The starting design was a minibinder of 67 residues, set against a polyamine aminopropyltransferase from Piscirickettsiaceae. Every structure and outcome here was computed rather than measured, so the effects on binding, however believable, remain predictions.

The target had this sequence: MAKHPNGSISYSERDVYGLIQVVDNEIMRSLYFDSLVEQSRYYFHAPLTLAFEYQSALLEETLEHAHSTSVQSILMLGLGGGSLATQLHSVLPNCQQTVVELREAVIQIAYRYFYLPDTPQIQPIQSDANDFVQQAAQQYDLMIVDLYDNDSMPWIFSEETFLSRLHYLVSGSGRILFNLWKSSPDTTLKIIQFWEQHRGAHLKTREIQSSGNIILCVDF

And the binder began as this one: MRKAKASEVLDNPEYELLVTYTREDGSRVLVFRDEDGDLYIVVIAPDEKTPDPEAEVERLKGQGKRR

A model of the two together, with the target as the first chain:
């Protein structure tokens, strides 16, 4: 097998967005794009473990909301290797997840190499996230926005035209979770300020020191 | 979802381990489901000298909960 700094390349593909690599060592499988920034991780001997603290924070905020409010539908923007979707299905097996992912190759890799369940409750959709939310007709009880790739978030996802659609699509007592980055302070601030100015939105944040994430929770 | 002590859940074969993760303070979290579908959470302090929780659950299932 070809070598990678972090292991052996088990799969490699180039789509119109760039390189995708699945890399194995003795302990784990990792997903990489065009950089050495690890996108997803799967432990061969601990498949129930969420590896990234930002993902466990998103899971916790979802379960906290589901404890007091009915969560029957989730919109997830961004799939990665699918570990969060997989674990959310484990804890909320009757919840319907719509998972929007730009790259068809990432969806296929999630099924094949990261063992995303092929079940009616998890529906991956290949689409640009902005195109999806502009055309969507369904409301969702909970939304998870995880649209970082490598080291940036596209500016469109901090714009009023996108954020207003998220508000339109969230159900009456719903929750929106954002994975934001300290390294993108202008984008992060625009998103926070949009919701701070919105009557009926209640915000809280959690910092994740290990990876520099800010988890923004918006309740309605 | 209820909080539970590790001893109440890890010894009980009726609880299914669903998810494990580590919080940023180093504490380890295990999420279980009982046979009625209720979710339970166990938090293991970061300074607690405990084996890998996922492996410990599997060990207990093999020792005390099977005939």
């Amino acid at each position: 097998m070809a070598k990678h700094p972090n292991g052996s390349i088990s799969y490699s593909e180039r789509d119109v967005y760039g390189l995708i690599q699945v890399v194995d060592n003795e302990i784990m499988r990792s997903l990489y794009f065009d950089s050495l920034v690890e996108q997803s991780r799967y432990y061969f001997h601990a498949p129930l473990t969420l590896a990234f603290e930002y993902q466990s924070a998103l899971l916790e905020e979802t379960l906290e909301h589901a404890h007091s409010t009915s969560v029957q539908s989730i919109l997830m923007l961004g799939l990665g290797g699918g570990s969060l979707a997989t674990q959310l299905h484990s804890v909320l097996p009757n919840c319907q997840q719509t998972v929007v992912e730009l790259r068809e190759a990432v969806i296929q890799i999630a099924y094949r190499y990261f063992y995303l369940p092929d079940t009616p409750q998890i529906q991956p959709i290949q689409s640009d996230a902005n195109d999806f939310v502009q055309q969507a007709a369904q409301q969702y009880d909970l939304m998870i926005v995880d649209l970082y790739d490598n080291d940036s978030m596209p500016w469109i996802f901090s714009e009023e035209t996108f954020l207003s659609r998220l508000h339109y699509l969230v159900s009456g007592s719903g929750r929106i979770l954002f994975n934001l980055w300290k390294s993108s302070p202008d984008t992060t601030l625009k998103i926070i300020q949009f919701w701070e100015q919105h009557r009926g939105a209640h915000l809280k944040t959690r910092e994740i020191q290990s990876s520099g994430n800010i988890i923004l929770c918006v309740d309605f | 979802m209820r909080k539970a002590k590790a001893s109440e859940v890890l010894d009980n074969p009726e609880y299914e381990l669903l998810v494990t993760y580590t919080r940023e303070d180093g504490s380890r979290v295990l999420v279980f489901r009982d046979e009625d579908g209720d979710l339970y959470i166990v938090v293991i302090a970061p300074d607690e000298k405990t084996p890998d929780p996922e492996a410990e659950v599997e060990r207990l299932k093999g020792q005390g909960k099977r005939r």

Most of the contact ran along the binder's first strand. Its Thr20 paired backbone to backbone with a target loop at Leu48 and Leu50, while the binder's Leu17, Leu18 and Val19 lay against a largely hydrophobic surface. Further along, the binder's Tyr21 and Arg23 both reached Glu60 on a target helix. Each mutant was built on the running best and compared with it, beginning with this design.

Let us begin with V19L. The binder's Val19, in the first strand, rested against the target's Leu50, Leu59 and Gln87. The mutant was a poorer predicted binder. It could not be placed on the target with confidence, so there were no new contacts to read, but the site may have suited a compact, beta-branched side chain better than the longer leucine.

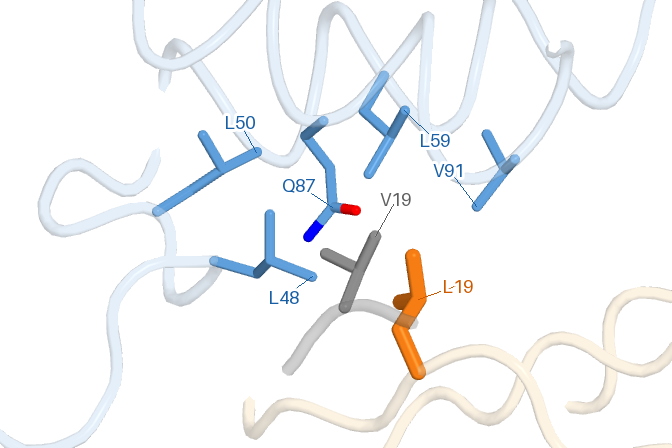
V19L is shown with the old side chain in gray, the new one in orange, and the target's Leu48, Leu50, Leu59, Gln87 and Val91 in blue. Here and below, any dashes link polar atoms that lie close in one sampled model; the text goes by what most predictions agree on, which may be fewer bonds.

Next door, T20F replaced the threonine that made those backbone hydrogen bonds and also bonded to the target's Thr49. Predicted binding was reduced. No reliable arrangement of the complex emerged. Phenylalanine lacks the hydroxyl, and its ring might have crowded the paired backbones.

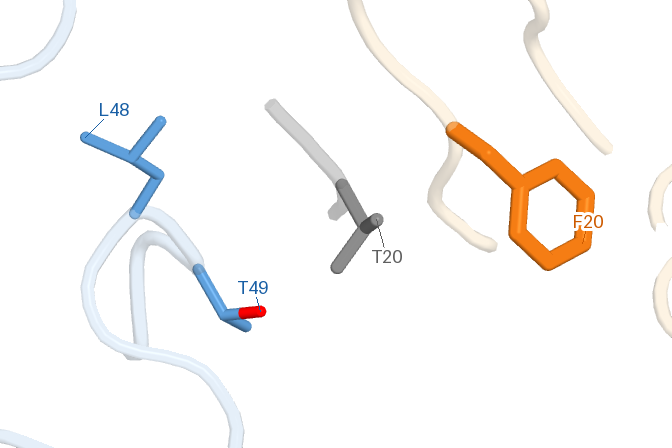
T20F appears beside the target's Leu48 and Thr49.

D47S changed an aspartate in a binder loop that had no lasting contact with the target. This swap was predicted to weaken binding greatly, and the binder's position became uncertain. The contacts did not explain it, although aspartates often help hold a loop in shape.

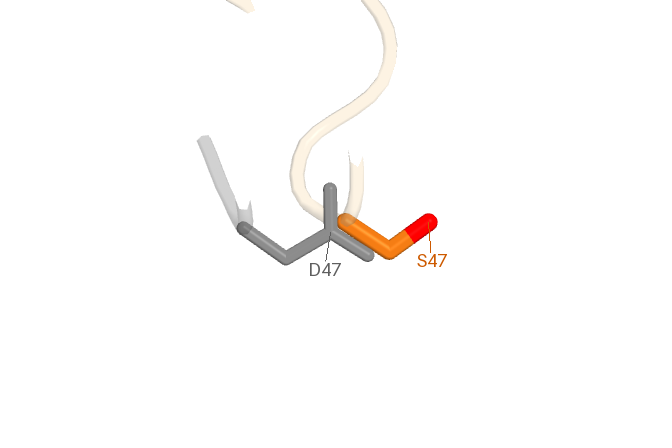
D47S is seen up close, with no target residue near enough to draw.

Back in the first strand, L17M altered the leucine that leaned on the target's Leu48. The mutant was predicted to bind far more weakly, and it had no trustworthy placement. Methionine is also hydrophobic, so perhaps what counted was leucine's branched, less flexible shape.

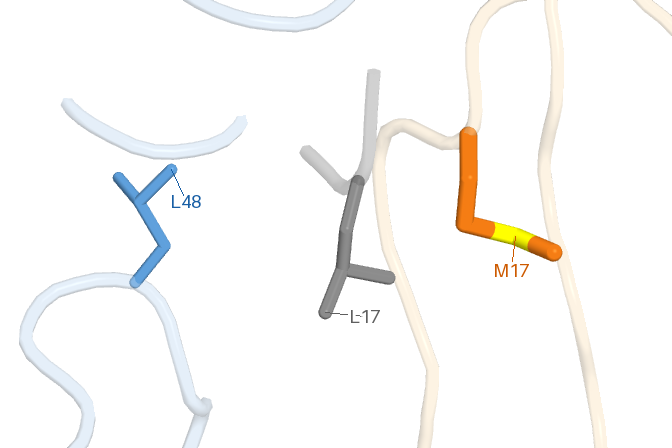
L17M is drawn next to the target's Leu48.

With R23N, the residue exchanged was the first-strand arginine that formed a salt bridge with the target's Glu60. The predicted effect was strongly negative. How the mutant sat was unclear, but a short, neutral asparagine cannot make that salt bridge, and this was the likely cost.

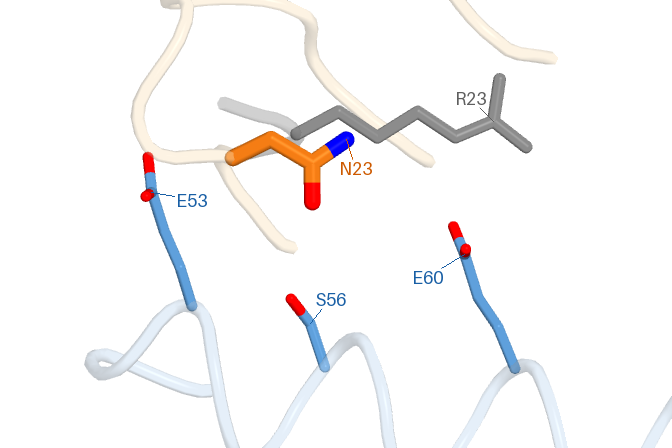
R23N, laid onto the earlier design's pose, is shown with the target's Glu53, Ser56 and Glu60.

V19S returned to the binder valine lying among the target's Leu50, Leu59 and Gln87. The swap was predicted to weaken binding, and it left the docking unresolved. Since a small polar residue and a larger hydrophobic one both fell short, valine probably offered a useful combination of size, nonpolar surface and preference for a strand.

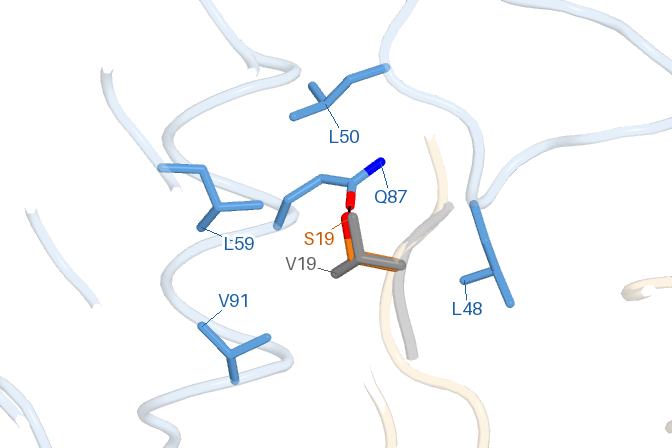
V19S sits among the target's Leu48, Leu50, Leu59, Gln87 and Val91.

Toward the binder's C-terminus, K61P replaced a loop lysine that had no consistent partner on the target. Predicted binding was improved, and this mutant became the running best. Pro61 now lay against the target's His67, as did the binder's Leu60. Meanwhile the binder's Met1 let go of the target's Leu63 and His67, and the binder's Arg33 lost its hydrogen bond to the backbone of target Val91. Proline restricts the backbone, and it may have steered this stretch toward the target helix.

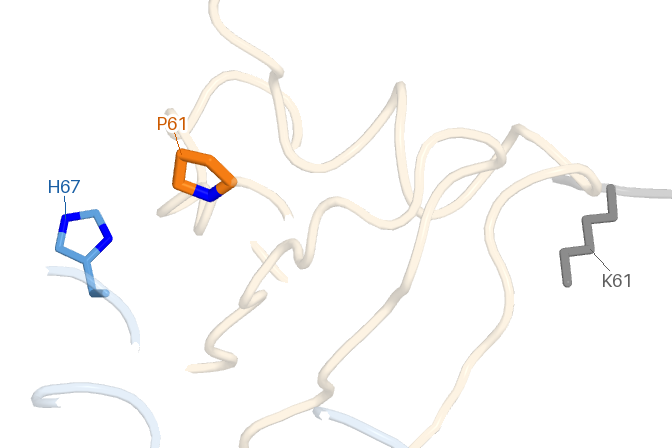
K61P is shown by the target's His67, with the old binder laid onto the new pose.

On that background came Q63L, at a binder loop glutamine that touched the target's Leu92. The mutant was predicted to bind much more tightly, and it took over as the running best, carrying both swaps. The new leucine kept Leu92 and also reached the target's Ala66. Beyond it, the backbone of the binder's Lys65 gained a hydrogen bond to target Asn94, and the binder's Arg66 settled against target Pro93. A nonpolar side chain presumably suited this patch better than an amide and helped anchor the tail.

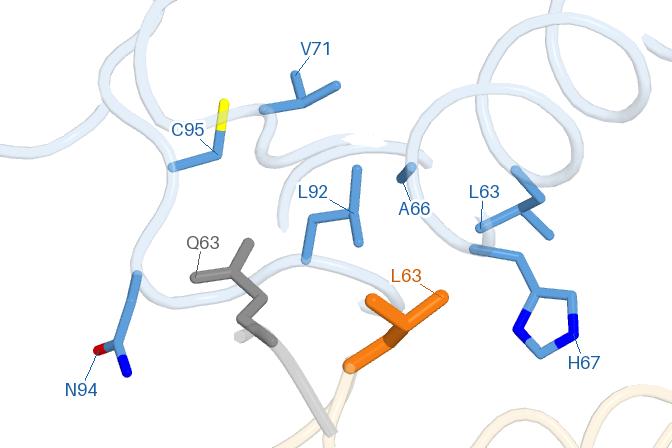
Q63L is surrounded by target residues including Leu63, Ala66, His67, Leu92 and Asn94.

R66A shortened that tail arginine, which had been resting on the target's Pro93. Predicted binding was essentially unchanged, and the swap was not kept. The alanine only grazed the target's Pro93 and Asn94, which suggested that the arginine's packing had contributed little.

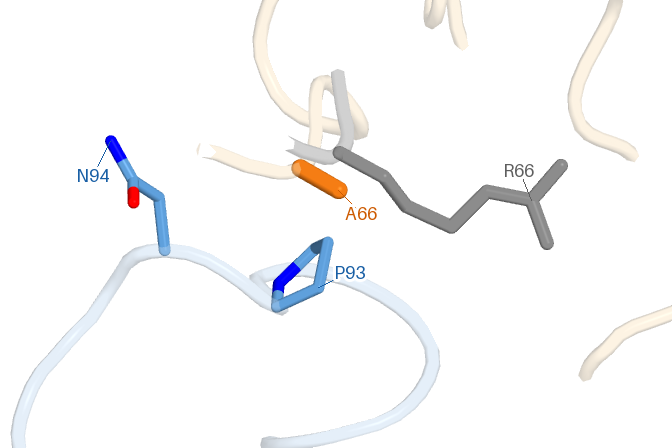
R66A is pictured with the target's Pro93 and Asn94.

At the tip of the binder's tail, R67S replaced an arginine that just brushed the target's Asn94. The predicted effect was about neutral, so the running best stood. Serine hydrogen-bonded to Asn94 through both backbone and side chain. Such bonds at a chain end may gain little, because they compete with water.

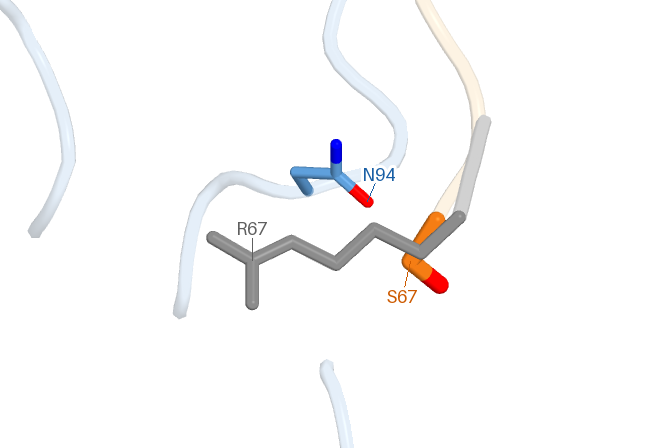
R67S lies alongside the target's Asn94.

R23N was then made in the design carrying Pro61 and Leu63, where the binder's Arg23 still paired with the target's Glu60. The result was a far poorer predicted binder, with no dependable position on the target. It seemed that the added tail contacts could not stand in for the arginine.

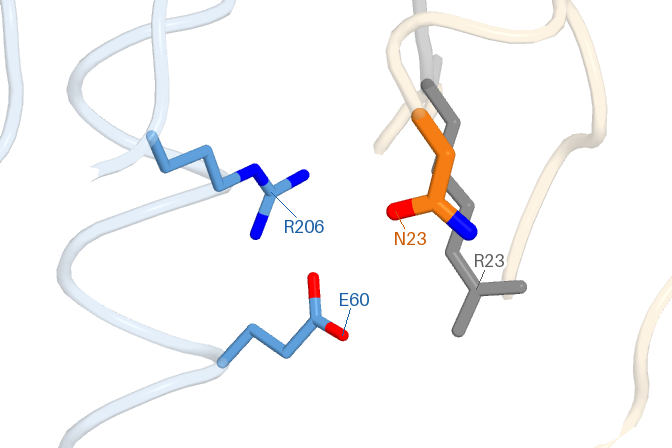
R23N is displayed with the target's Glu60 and Arg206.

L63V trimmed the binder leucine that spanned the target's Ala66 and Leu92. This mutant was predicted to bind about as tightly as the running best, and leucine stayed. Valine held on to Ala66 alone, and the binder's Leu39 lost its contact with target Val91. Taken with the glutamine and leucine, this hinted that a nonpolar group reaching Ala66 mattered more than touching Leu92.

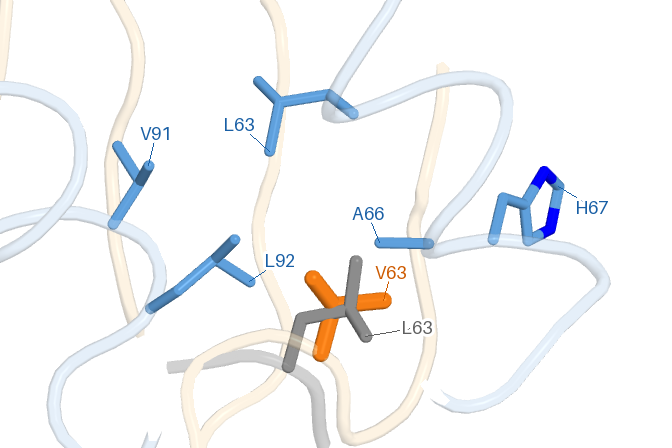
L63V is framed by the target's Leu63, Ala66, His67, Val91 and Leu92.

One residue along, G64W put tryptophan in place of a binder loop glycine that skimmed the target's Val91 and Pro93. Predicted binding was sharply reduced. The tryptophan made only glancing contact with target Asn94. Although the binder's Pro61 regained a contact with target His67, its Leu39, Lys65 and Arg66 came away from the target's Val91, Asn94 and Pro93, respectively. The bulky ring probably displaced the tail.

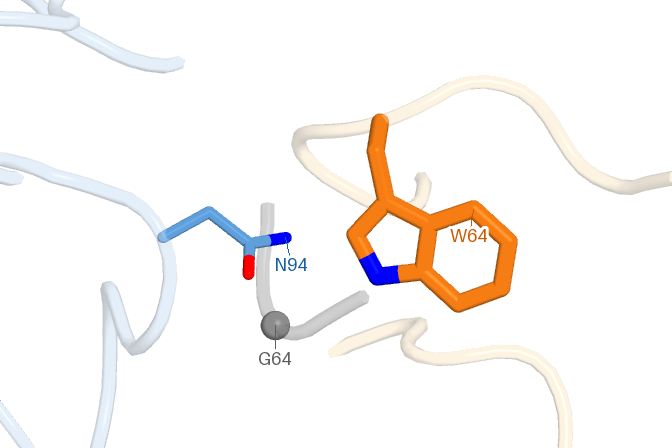
G64W is shown near the target's Asn94, with the old binder laid onto the new pose.

E14D shortened a glutamate in the loop before the binder's first strand, a residue with no regular target contact. It left predicted binding much the same and was not carried forward. The aspartate found no steady partner either, as one might expect when the same charge is kept away from the interface.

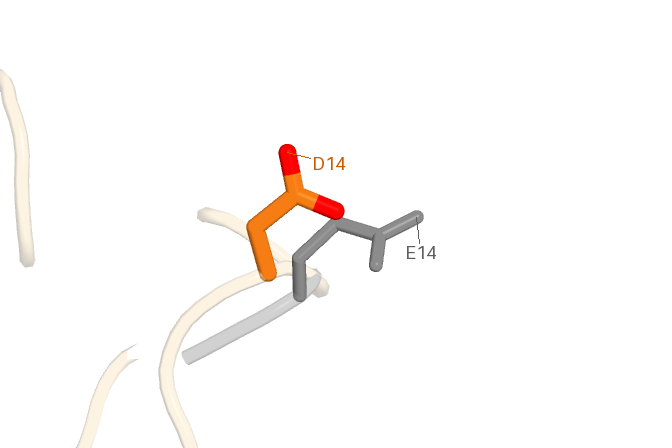
E14D is viewed closely, with no target residue within drawing range.

R67V revisited the binder's terminal arginine, in light contact with the target's Asn94. The mutant was neither a better nor a poorer predicted binder to any real degree, and arginine remained. Valine nestled against Asn94 and bonded to it through the backbone. With charged, polar and hydrophobic residues faring alike, this position seemed indifferent to its side chain.

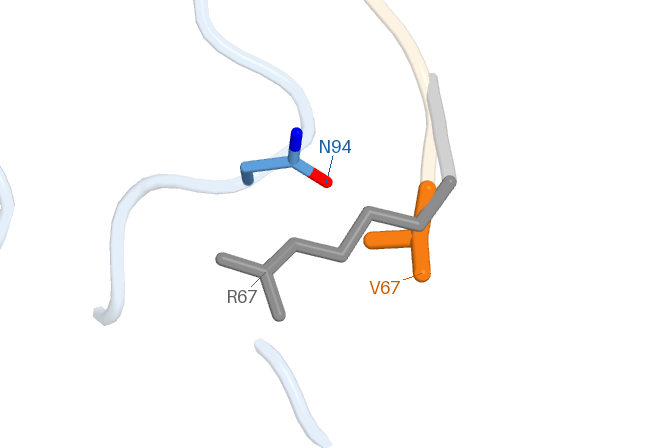
R67V appears with the target's Asn94.

E24S changed a binder loop glutamate that sat near the like charge of target Glu53, while touching the target's Ile208 and hydrogen-bonding to the backbone of its Gln209. There was little predicted effect, and the running best held. Serine gave up those contacts and hydrogen-bonded to Glu53 instead. Relief from repulsion and the new bonds may have roughly balanced what was lost.

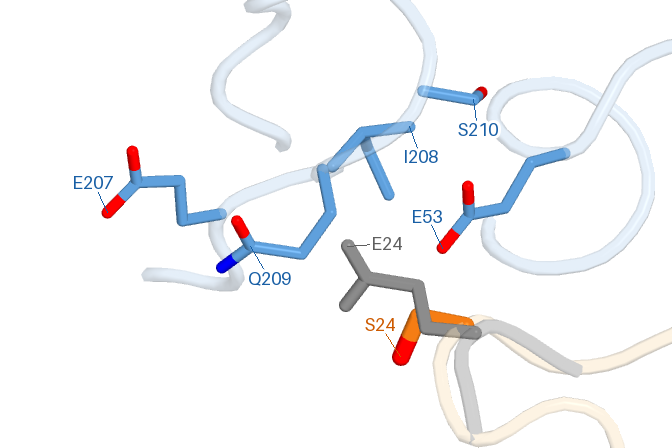
E24S is set among the target's Glu53, Glu207, Ile208, Gln209 and Ser210.

G64V placed valine at the binder glycine lying just within reach of the target's Val91 and Pro93. This swap was predicted to weaken binding substantially. Valine pressed on Pro93 and made a backbone hydrogen bond to target Asn94, but the binder's Leu63, Lys65 and Arg66 lost their respective contacts with the target's Leu92, Asn94 and Pro93. Two quite different side chains had now disturbed the tail, so the loop probably depended on glycine's small size or its freedom to adopt unusual backbone angles.

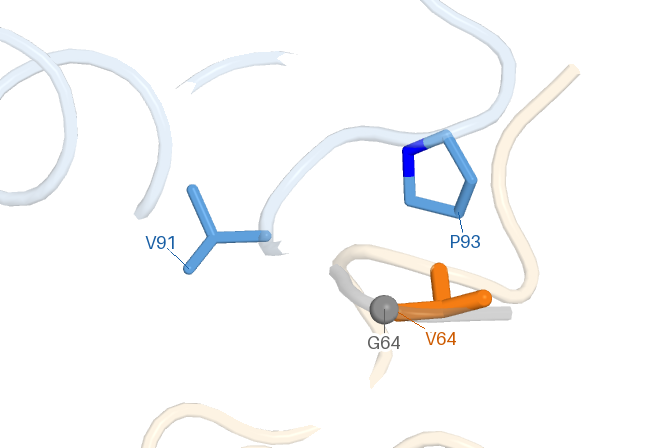
G64V is drawn beside the target's Val91 and Pro93.

The best design overall was therefore the one carrying K61P and Q63L. It was a far better predicted binder than the start, and its interface was modelled with confidence.

Its sequence was: MRKAKASEVLDNPEYELLVTYTREDGSRVLVFRDEDGDLYIVVIAPDEKTPDPEAEVERLPGLGKRR

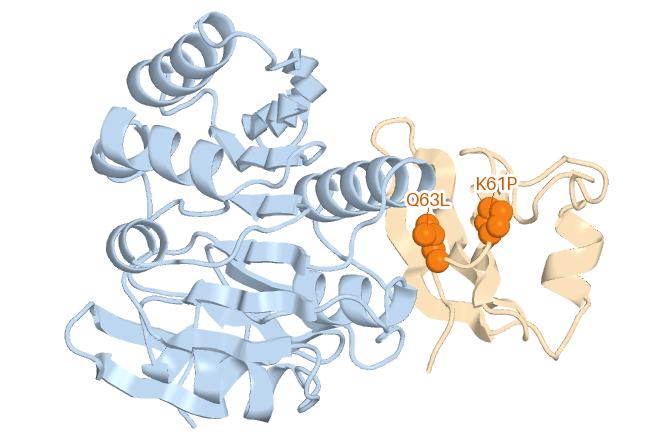
The whole final complex is shown with the target in pale blue, the binder in pale orange, and the side chains that differ from the start as orange spheres.

So what did this target want from a binder? The predictions favored a strand paired with the target's Leu48 to Leu50 loop, with a branched hydrophobic leucine at binder position 17, a compact valine at 19, a hydrogen-bonding threonine at 20, and a long, positive arginine at 23 to meet target Glu60. The binder's Leu18 and Tyr21 also stayed in the interface, though neither was varied. Near the tail, the predictions favored proline at 61, a nonpolar leucine or valine at 63 facing target Ala66, and glycine at 64.

Binder positions 14, 24, 66 and 67 tolerated the swaps tried, and extra hydrogen bonds there brought no predicted gain. What the predictions argued against was reshaping the tested side chains of the first strand, giving up the salt bridge, adding bulk at position 64, or assuming that a binder residue such as Asp47 was free to change simply because it had no steady contact with the target.